Engineer: The target is an N-acetyltransferase from Peribacillus frigoritolerans: MRQERPEEYKTTEEVTQKAFLNEEYSDKKEHLLVNRIRKSEAFIPELSLVAIDQGNEIVGHILLSKITIVDNNKVVDSLALAPVSVAPDHQKKGIGSQLIHDALKKARKRKINISPQGIDLTINSLF

The starting design is a 64-residue minibinder: MKKELEVKNADLFLDAARDAKKKEKKVKKDFEDVIVVTESGKKFNALLEEDEDGYYLMIPPFPL

This is the structural model for those sequences.
């Protein structure tokens, strides 16, 4: 898995759109969300990751972006993880779990340079 | 029983996020089910991980 490149934005949006076509609880707008985030101040290019198959084809995408959580009058800079997308033909093969794991690992490295604690295996609890 | 969590800049997710209606996935206990309350007062379901340095908010669905 690697960081998405700007020339791949259209391809990634197509993969995202296709990933949710069979998803019962989706409004089928996740590709629009991706584009909207990229144009916002919430976008973090280093945390937009793609999964690549043997043929160098994009088969998955994950996007982490900036949010702000209000906790007892404190304002806490935080990250949202959405969307997570895997091409229909590649679903249920662990690609989505790997995308989440890699993205959280990168995000935690970024925070570790500011904060010396917090090591965990919590990503595996999603699955 | 679910906590409501006020989140700024969360209106971005409304088109893709799920309503706060009954939708439960089997999620391991390391993530807390929460209801996000956006700046415009809208609500959606999410999964929260809290560590010492902040939060990670997982916004379903996850076609994995």

Where does it sit?

Analyst: One binder strand pairs with the target backbone at Thr68 and Val70, another at Leu79 and Leu81. A binder loop covers target Leu33 and Arg36, and the tail runs past target Phe20 and Val84. All structures and effects on binding here are computed, not measured.

Engineer: I'll name mutations on the binder and their contacts on the target. Round one puts leucine in place of Glu6, which touches Val70; leucine in place of Pro61, against Phe20, Glu23 and Ser26; and tyrosine in place of Phe62, against Val84. Is this a weaker binder?

Analyst: Yes, it is predicted to be weaker, so the starting design remains our reference. Binder Leu6 keeps its contacts, but Leu61 leaves Phe20 for target Ala82 and Pro83, and Tyr62 adds target Phe127. Losing proline may disturb the tail's shape.

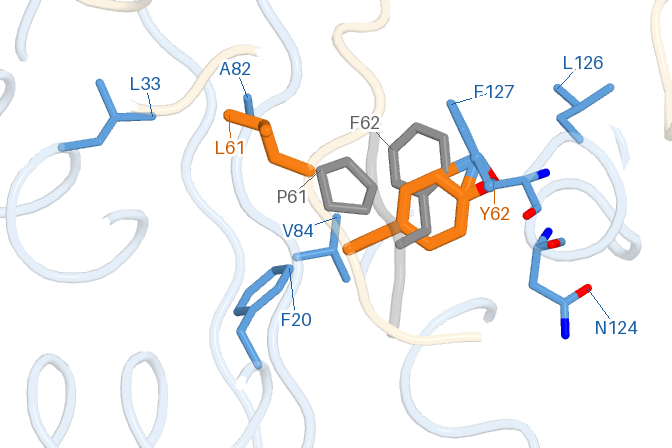
Leucine in place of Pro61 and tyrosine in place of Phe62, with old side chains gray, new ones orange, and target residues including Phe20 and Val84 blue. Here and below, any dashes link polar atoms that lie close in one sampled model; a bond that most other predictions lack is treated as absent in the text.

Engineer: Which way does affinity move with tryptophan in place of Phe31 and glycine in place of both Glu52 and Asp53? Only Asp53 has a steady contact, with Lys111.

Analyst: Predicted affinity stays put, as does the reference. The tryptophan reaches target Ile100, and the backbone of binder Gly52 hydrogen-bonds to target Lys111, which Gly53 only grazes. Gains and losses may cancel.

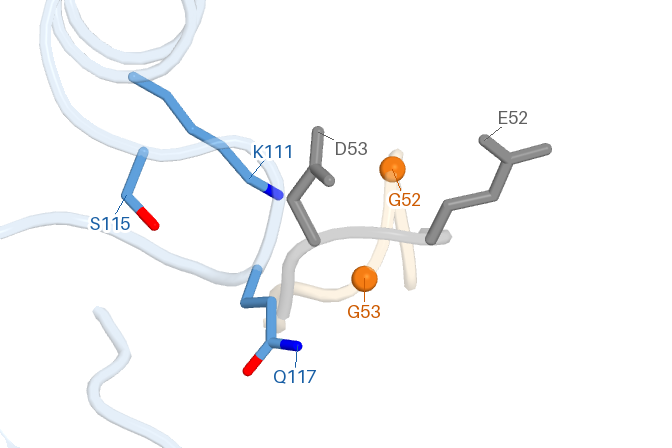
Glycine in place of Glu52 and Asp53, near target Lys111.

Engineer: Next come proline in place of Val7, which rests on Ile67 and Ile69; phenylalanine in place of Lys8, backbone-paired with Thr68; and tyrosine in place of Lys28, which has no regular partner. Is it true that this binds more poorly?

Analyst: Yes, far more poorly in the prediction. No reliable pose emerges, so the new contacts are unknown. Proline lacks a backbone NH and suits strands badly, so it may disrupt the pairing.

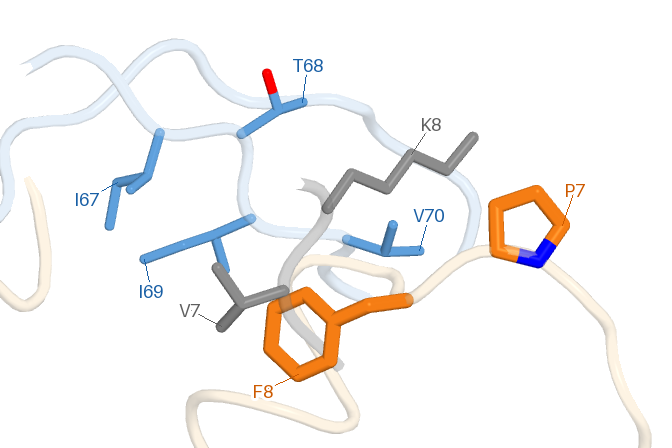
Proline in place of Val7 and phenylalanine in place of Lys8, laid onto the reference pose beside target Ile67 through Val70.

Engineer: Good or bad for binding: serine in place of Ala16, phenylalanine in place of Met58 and glutamine in place of Leu64? The alanine touches Glu30 and Leu33, the methionine Leu81 and Ile100, and the leucine Gly96 and Ile100.

Analyst: Neither, as modelled, and the reference stands. The serine only brushes its neighbours, the phenylalanine keeps Leu81, and the glutamine lies against target Lys92, preserving a backbone bond there. The contacts don't explain why the lost packing is tolerated.

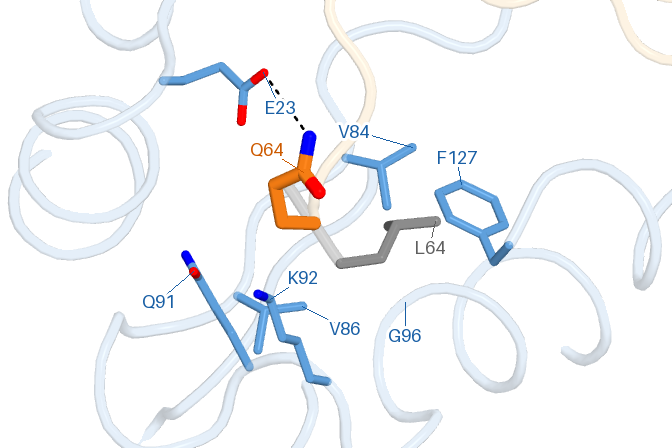
Glutamine in place of binder Leu64, near target Lys92 and Gly96.

Engineer: Take leucine in place of Phe13, which sits among Leu33, Ile37, Ile67, Ala80 and Ala82. Add phenylalanine in place of Pro61, on Phe20, and tyrosine in place of Leu64, bonded to Lys92. Does the binder hold on any differently?

Analyst: Its predicted hold weakens. Binder Leu13 makes only glancing contacts, perhaps underfilling that hydrophobic pocket. The new phenylalanine still reaches Phe20, but the tyrosine loses the Lys92 bond, so the tail may contribute too.

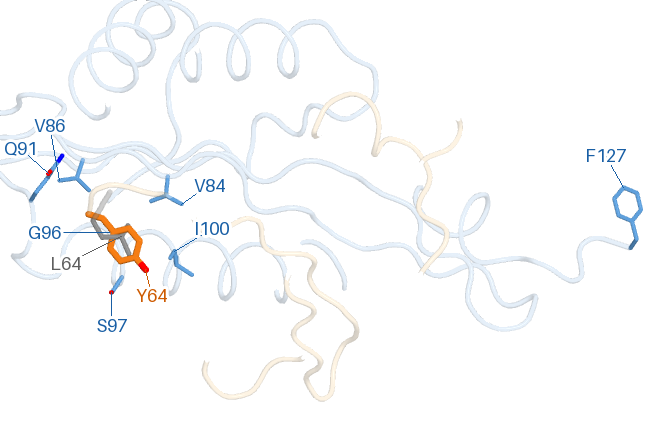
Tyrosine in place of binder Leu64, near target Val86 and Gly96.

Engineer: Now valine in place of Ala16, on Glu30 and Leu33; glycine in place of Asp53, on Lys111; and asparagine in place of Pro63, on Ala19 and Phe20. Does that weaken binding?

Analyst: It is predicted to strengthen it, in fact, and this becomes the reference. The valine adds target Lys29, and the glycine backbone bonds to Lys111. The asparagine keeps the old packing, pairs with the target's Val84 backbone, and hydrogen-bonds to Gln91 and the backbones of Ala19 and Val86. That plausibly anchors the tail, though no mutation is isolated.

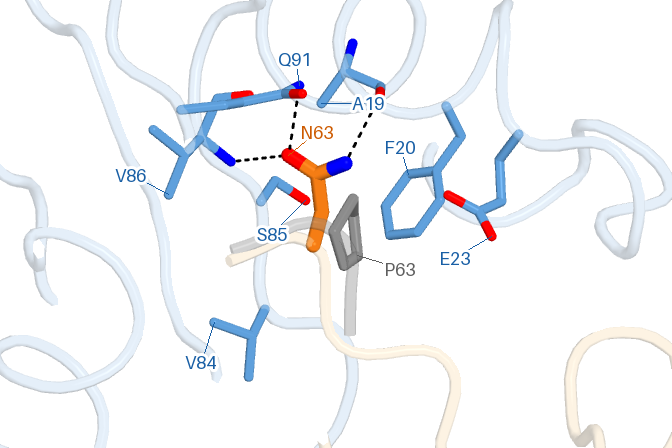
Asparagine in place of Pro63, among target Ala19, Val84, Val86 and Gln91.

Engineer: Where does affinity go with proline in place of Val27, serine in place of Lys28 and leucine in place of Glu49? The valine touches Ile100, the lysine touches Leu104 near Arg108, and the glutamate grazes Leu104.

Analyst: Nowhere, by prediction, so these aren't carried forward. The proline keeps Ile100, the serine loses contact, and the leucine takes over Leu104. One contact seemingly replaces another, and removing a positive charge near Arg108 brings no evident net gain.

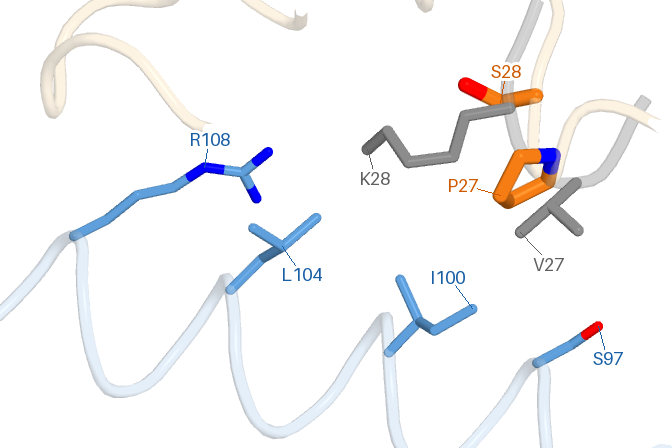
Proline in place of Val27 and serine in place of Lys28, near target Ile100, Leu104 and Arg108.

Engineer: Consider tryptophan in place of Phe13, in the Leu33 pocket; tyrosine in place of Glu49, skimming Leu104; and valine in place of Phe62, now on Val84 and Ile100. Would a colleague be justified in expecting poorer binding?

Analyst: Yes, the prediction agrees. The tryptophan gains no new partners, the tyrosine hardly reaches the target, and the valine loses Ile100, possibly because it is too short.

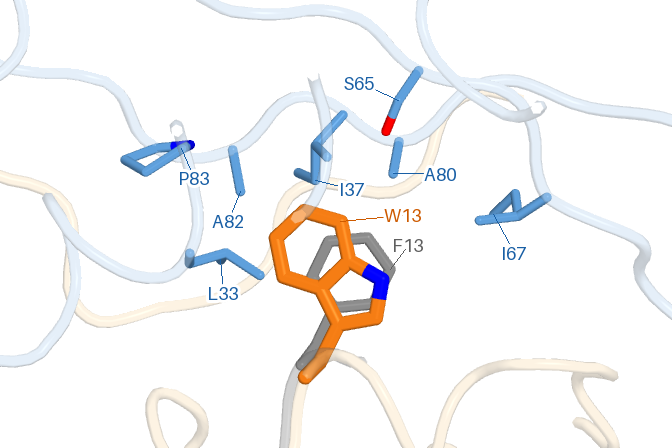
Tryptophan in place of Phe13, among target Leu33, Ile37, Ala80 and Ala82.

Engineer: Good or bad: asparagine in place of Val7, on Ile67; aspartate in place of Lys8, on Thr68 and Val70; and isoleucine in place of Leu12, on Arg36?

Analyst: Very bad for predicted binding. Both new strand residues hydrogen-bond to Thr68, but the lysine's packing disappears, the isoleucine loses a backbone bond to Arg36, and the pose shifts. Salt bridges to target Glu23 and Asp27 go too. Asparagine and aspartate are poor strand formers, which may outweigh their added bonds.

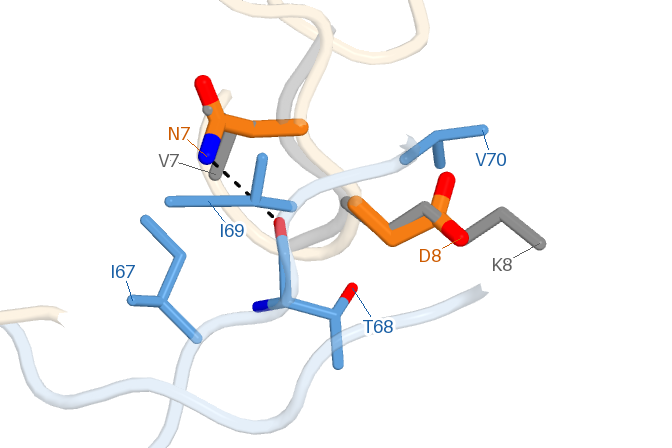
Asparagine in place of Val7 and aspartate in place of Lys8, beside target Ile67 and Thr68.

Engineer: Suppose we put leucine in place of Glu6, paired with Val70; glutamine in place of Gly54, grazing Lys111; and phenylalanine in place of Tyr56, on Leu79, Leu104 and Ala107. Does the hold change?

Analyst: It is modelled to hold on better, and becomes the reference. The glutamine hydrogen-bonds to the target backbone at Ala107, Arg108 and Ile112 and rests on Ile114. The phenylalanine adds the target's Leu64, and the leucine packs against Val70. Gripping exposed backbone near a helix end may help, but so may the hydrophobic packing.

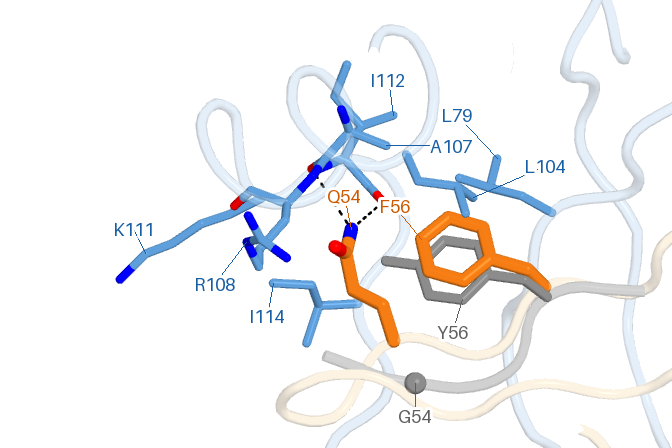
Glutamine in place of Gly54 and phenylalanine in place of Tyr56, near target Leu79, Ala107, Arg108 and Ile112.

Engineer: Is binding weaker with arginine in place of Lys8, phenylalanine in place of Glu50 and leucine in place of Pro61? The lysine touches Thr68, the glutamate nothing consistently, and the proline Phe20.

Analyst: Yes, computed binding is weaker. The arginine adds target Val70 and the phenylalanine brushes Ile114, but the leucine comes away from the target. Binder Gln54 also loses its bonds to Ala107 and Arg108. Either loss could matter.

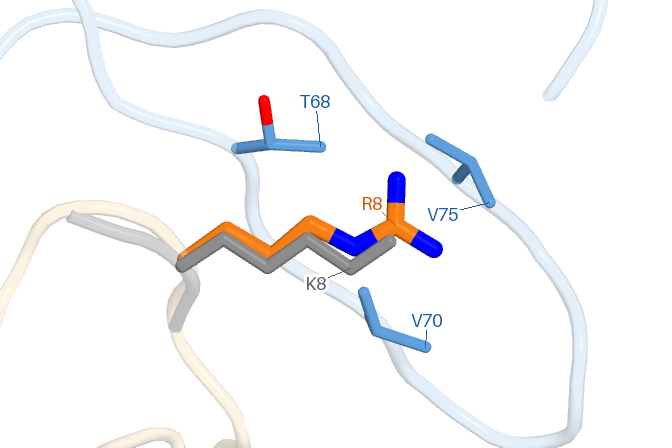
Arginine in place of Lys8, near target Thr68 and Val70.

Engineer: This round has valine in place of Asp33, which lacks steady contacts; alanine in place of Leu48, on Leu121; and tyrosine in place of Asn63, bonded to Val84 and Val86. Which direction does affinity move?

Analyst: Downward, in the prediction. The alanine cannot reach Leu121. The tyrosine keeps the Val84 pairing but loses the Val86 bond, suggesting that a small amide fits better there.

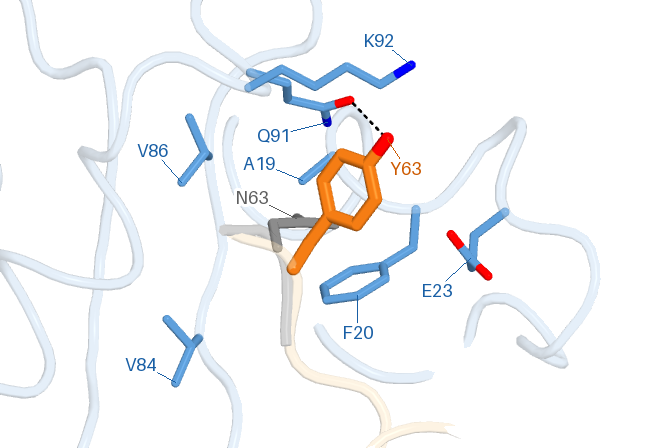
Tyrosine in place of Asn63, near target Phe20, Val86 and Gln91.

Engineer: Take glutamate in place of Asp15, salt-bridged to Arg36; phenylalanine in place of Leu48, on Leu121; and leucine in place of Tyr55, on Val76, Gly118 and Ile119. Is it fair to expect poorer binding?

Analyst: Yes, that is the prediction. The salt bridge survives, and the phenylalanine switches to target Ile69. Binder Leu55 keeps Val76 but loses Gly118 and Ile119, including a hydrogen bond to the latter's backbone, which may account for part of the drop.

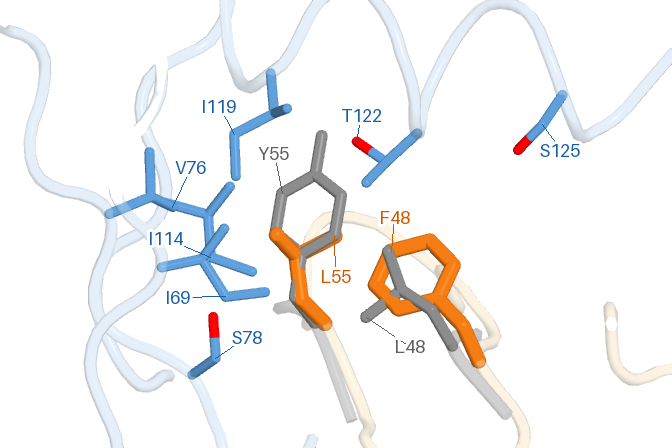
Leucine in place of Tyr55 and phenylalanine in place of Leu48, near target Ile69, Val76 and Ile119.

Engineer: Good or bad: tyrosine in place of Lys8, on Thr68; isoleucine in place of Gln54, bonded to Ala107, Arg108 and Ile112; and histidine in place of Phe62, on Val84 and Ile100?

Analyst: Bad, as computed. The tyrosine preserves the strand pairing, but the histidine loses Ile100. The isoleucine lies against target Arg108 and Lys111 with a side chain that cannot hydrogen-bond, probably a poor trade.

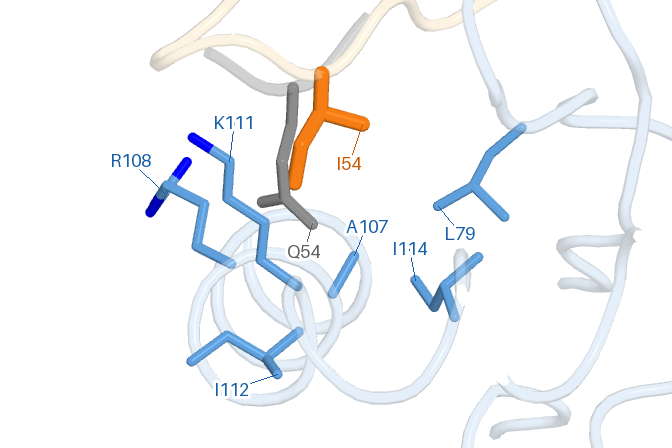
Isoleucine in place of Gln54, near target Arg108 and Lys111.

Engineer: Does the hold differ with tyrosine in place of Phe13, in the Leu33 pocket; methionine in place of Gln54, bonded around Arg108; and serine in place of Pro61, on Phe20?

Analyst: Yes, it is expected to loosen. The tyrosine bonds to target Ser65 but loses Ala82, and the serine trades Phe20 for backbone pairing with Val84. The methionine offers only packing. The new bonds apparently don't repay the losses.

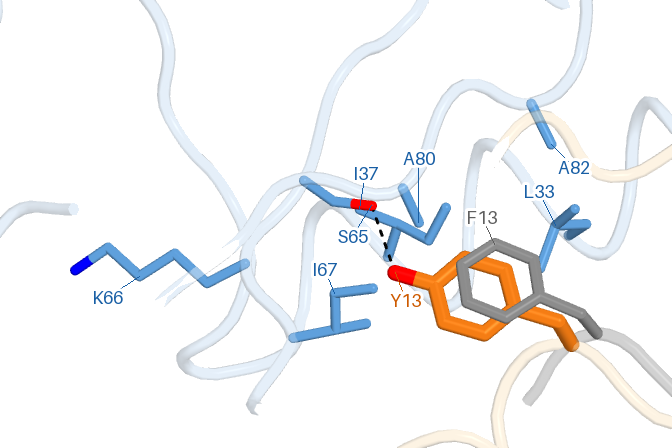
Tyrosine in place of Phe13, near target Leu33, Ile37 and Ser65.

Engineer: Now asparagine in place of Asp15, bridged to Arg36; phenylalanine in place of Leu57, on Ile67; and lysine in place of Leu64, backbone-bonded to Lys92. Is the binder weaker?

Analyst: Weaker, yes, by prediction. The phenylalanine adds target Ile69 and Ser78 and the lysine keeps its bond, but the salt bridge vanishes and the pose moves. The lost charge or the added bulk could be responsible.

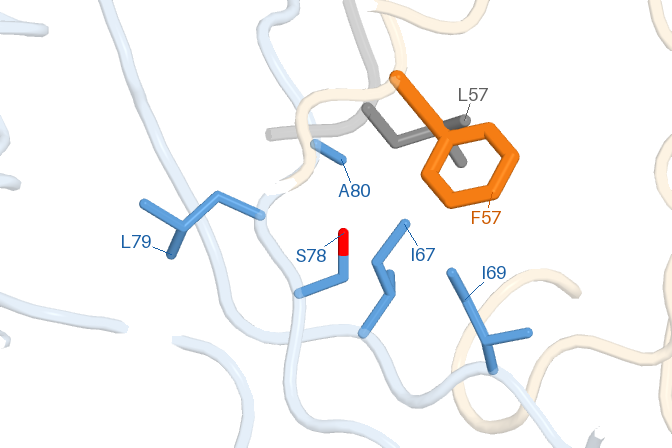
Phenylalanine in place of Leu57, near target Ile67, Ile69 and Ser78.

Engineer: Which way does affinity go with arginine in place of Lys2, aspartate in place of binder Lys29 and phenylalanine in place of Tyr55? Neither lysine has a lasting contact, while the tyrosine touches Val76 and Gly118 and bonds to Ile119.

Analyst: Predicted affinity falls. The phenylalanine keeps Val76 and its pairing with target Leu79, but loses Gly118 and Ile119. The other new residues stay clear of the target, so the missing hydroxyl is the likeliest cause, though indirect effects remain possible.

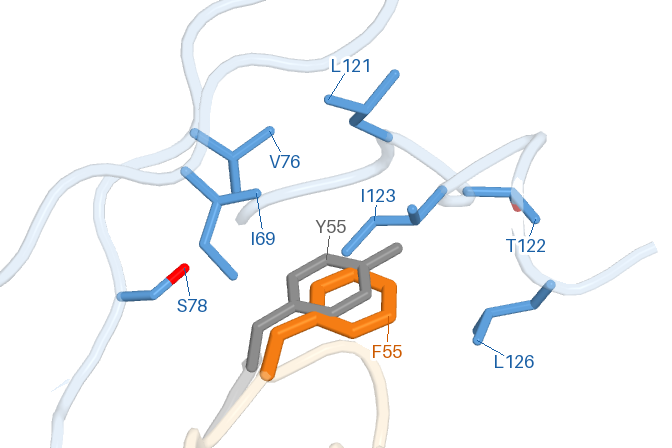
Phenylalanine in place of Tyr55, near target Val76 and Ser78.

Engineer: Which design comes out best?

Analyst: The reference from round ten, carrying Val16, Gly53 and Asn63 from round six, plus Leu6, Gln54 and Phe56. It is predicted to bind better than the start, with moderate confidence in its interface.

Its sequence is: MKKELLVKNADLFLDVARDAKKKEKKVKKDFEDVIVVTESGKKFNALLEEDEGQYFLMIPPFNL

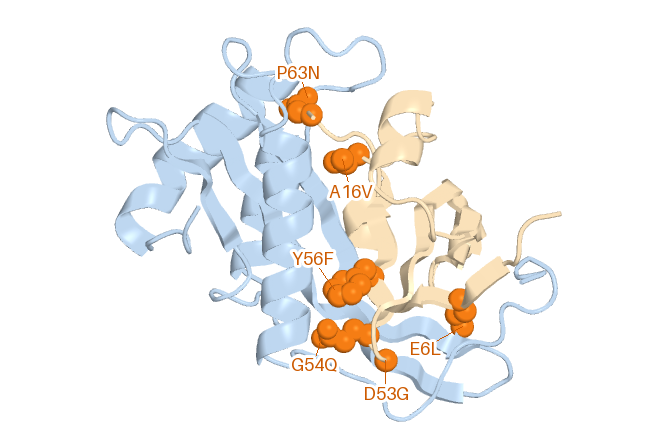
The final complex, with the target pale blue, the binder pale orange and side chains that differ from the start as orange spheres.

Engineer: What does this target want from a binder?

Analyst: The predictions favor paired strands supported by hydrophobic packing: binder positions 6 to 8 along target Thr68 to Val70, and 55 to 59 along Leu79 to Leu81. They also favor side chains that hydrogen-bond to target backbone, with glutamine at 54, tyrosine at 55 and asparagine at 63. In the loops, they favor phenylalanine at 13 for the Leu33 pocket, an acid at 15 for Arg36, proline at 61 against Phe20, and phenylalanine at 62 across Val84 and Ile100.

They weigh most heavily against poor strand formers at 7 and 8, and every round replacing binder Phe13, Pro61 or Phe62 fares worse. Trading those hydrogen bonds for purely hydrophobic side chains also looks costly. Because the mutations come in groups, each single-position preference remains an inference.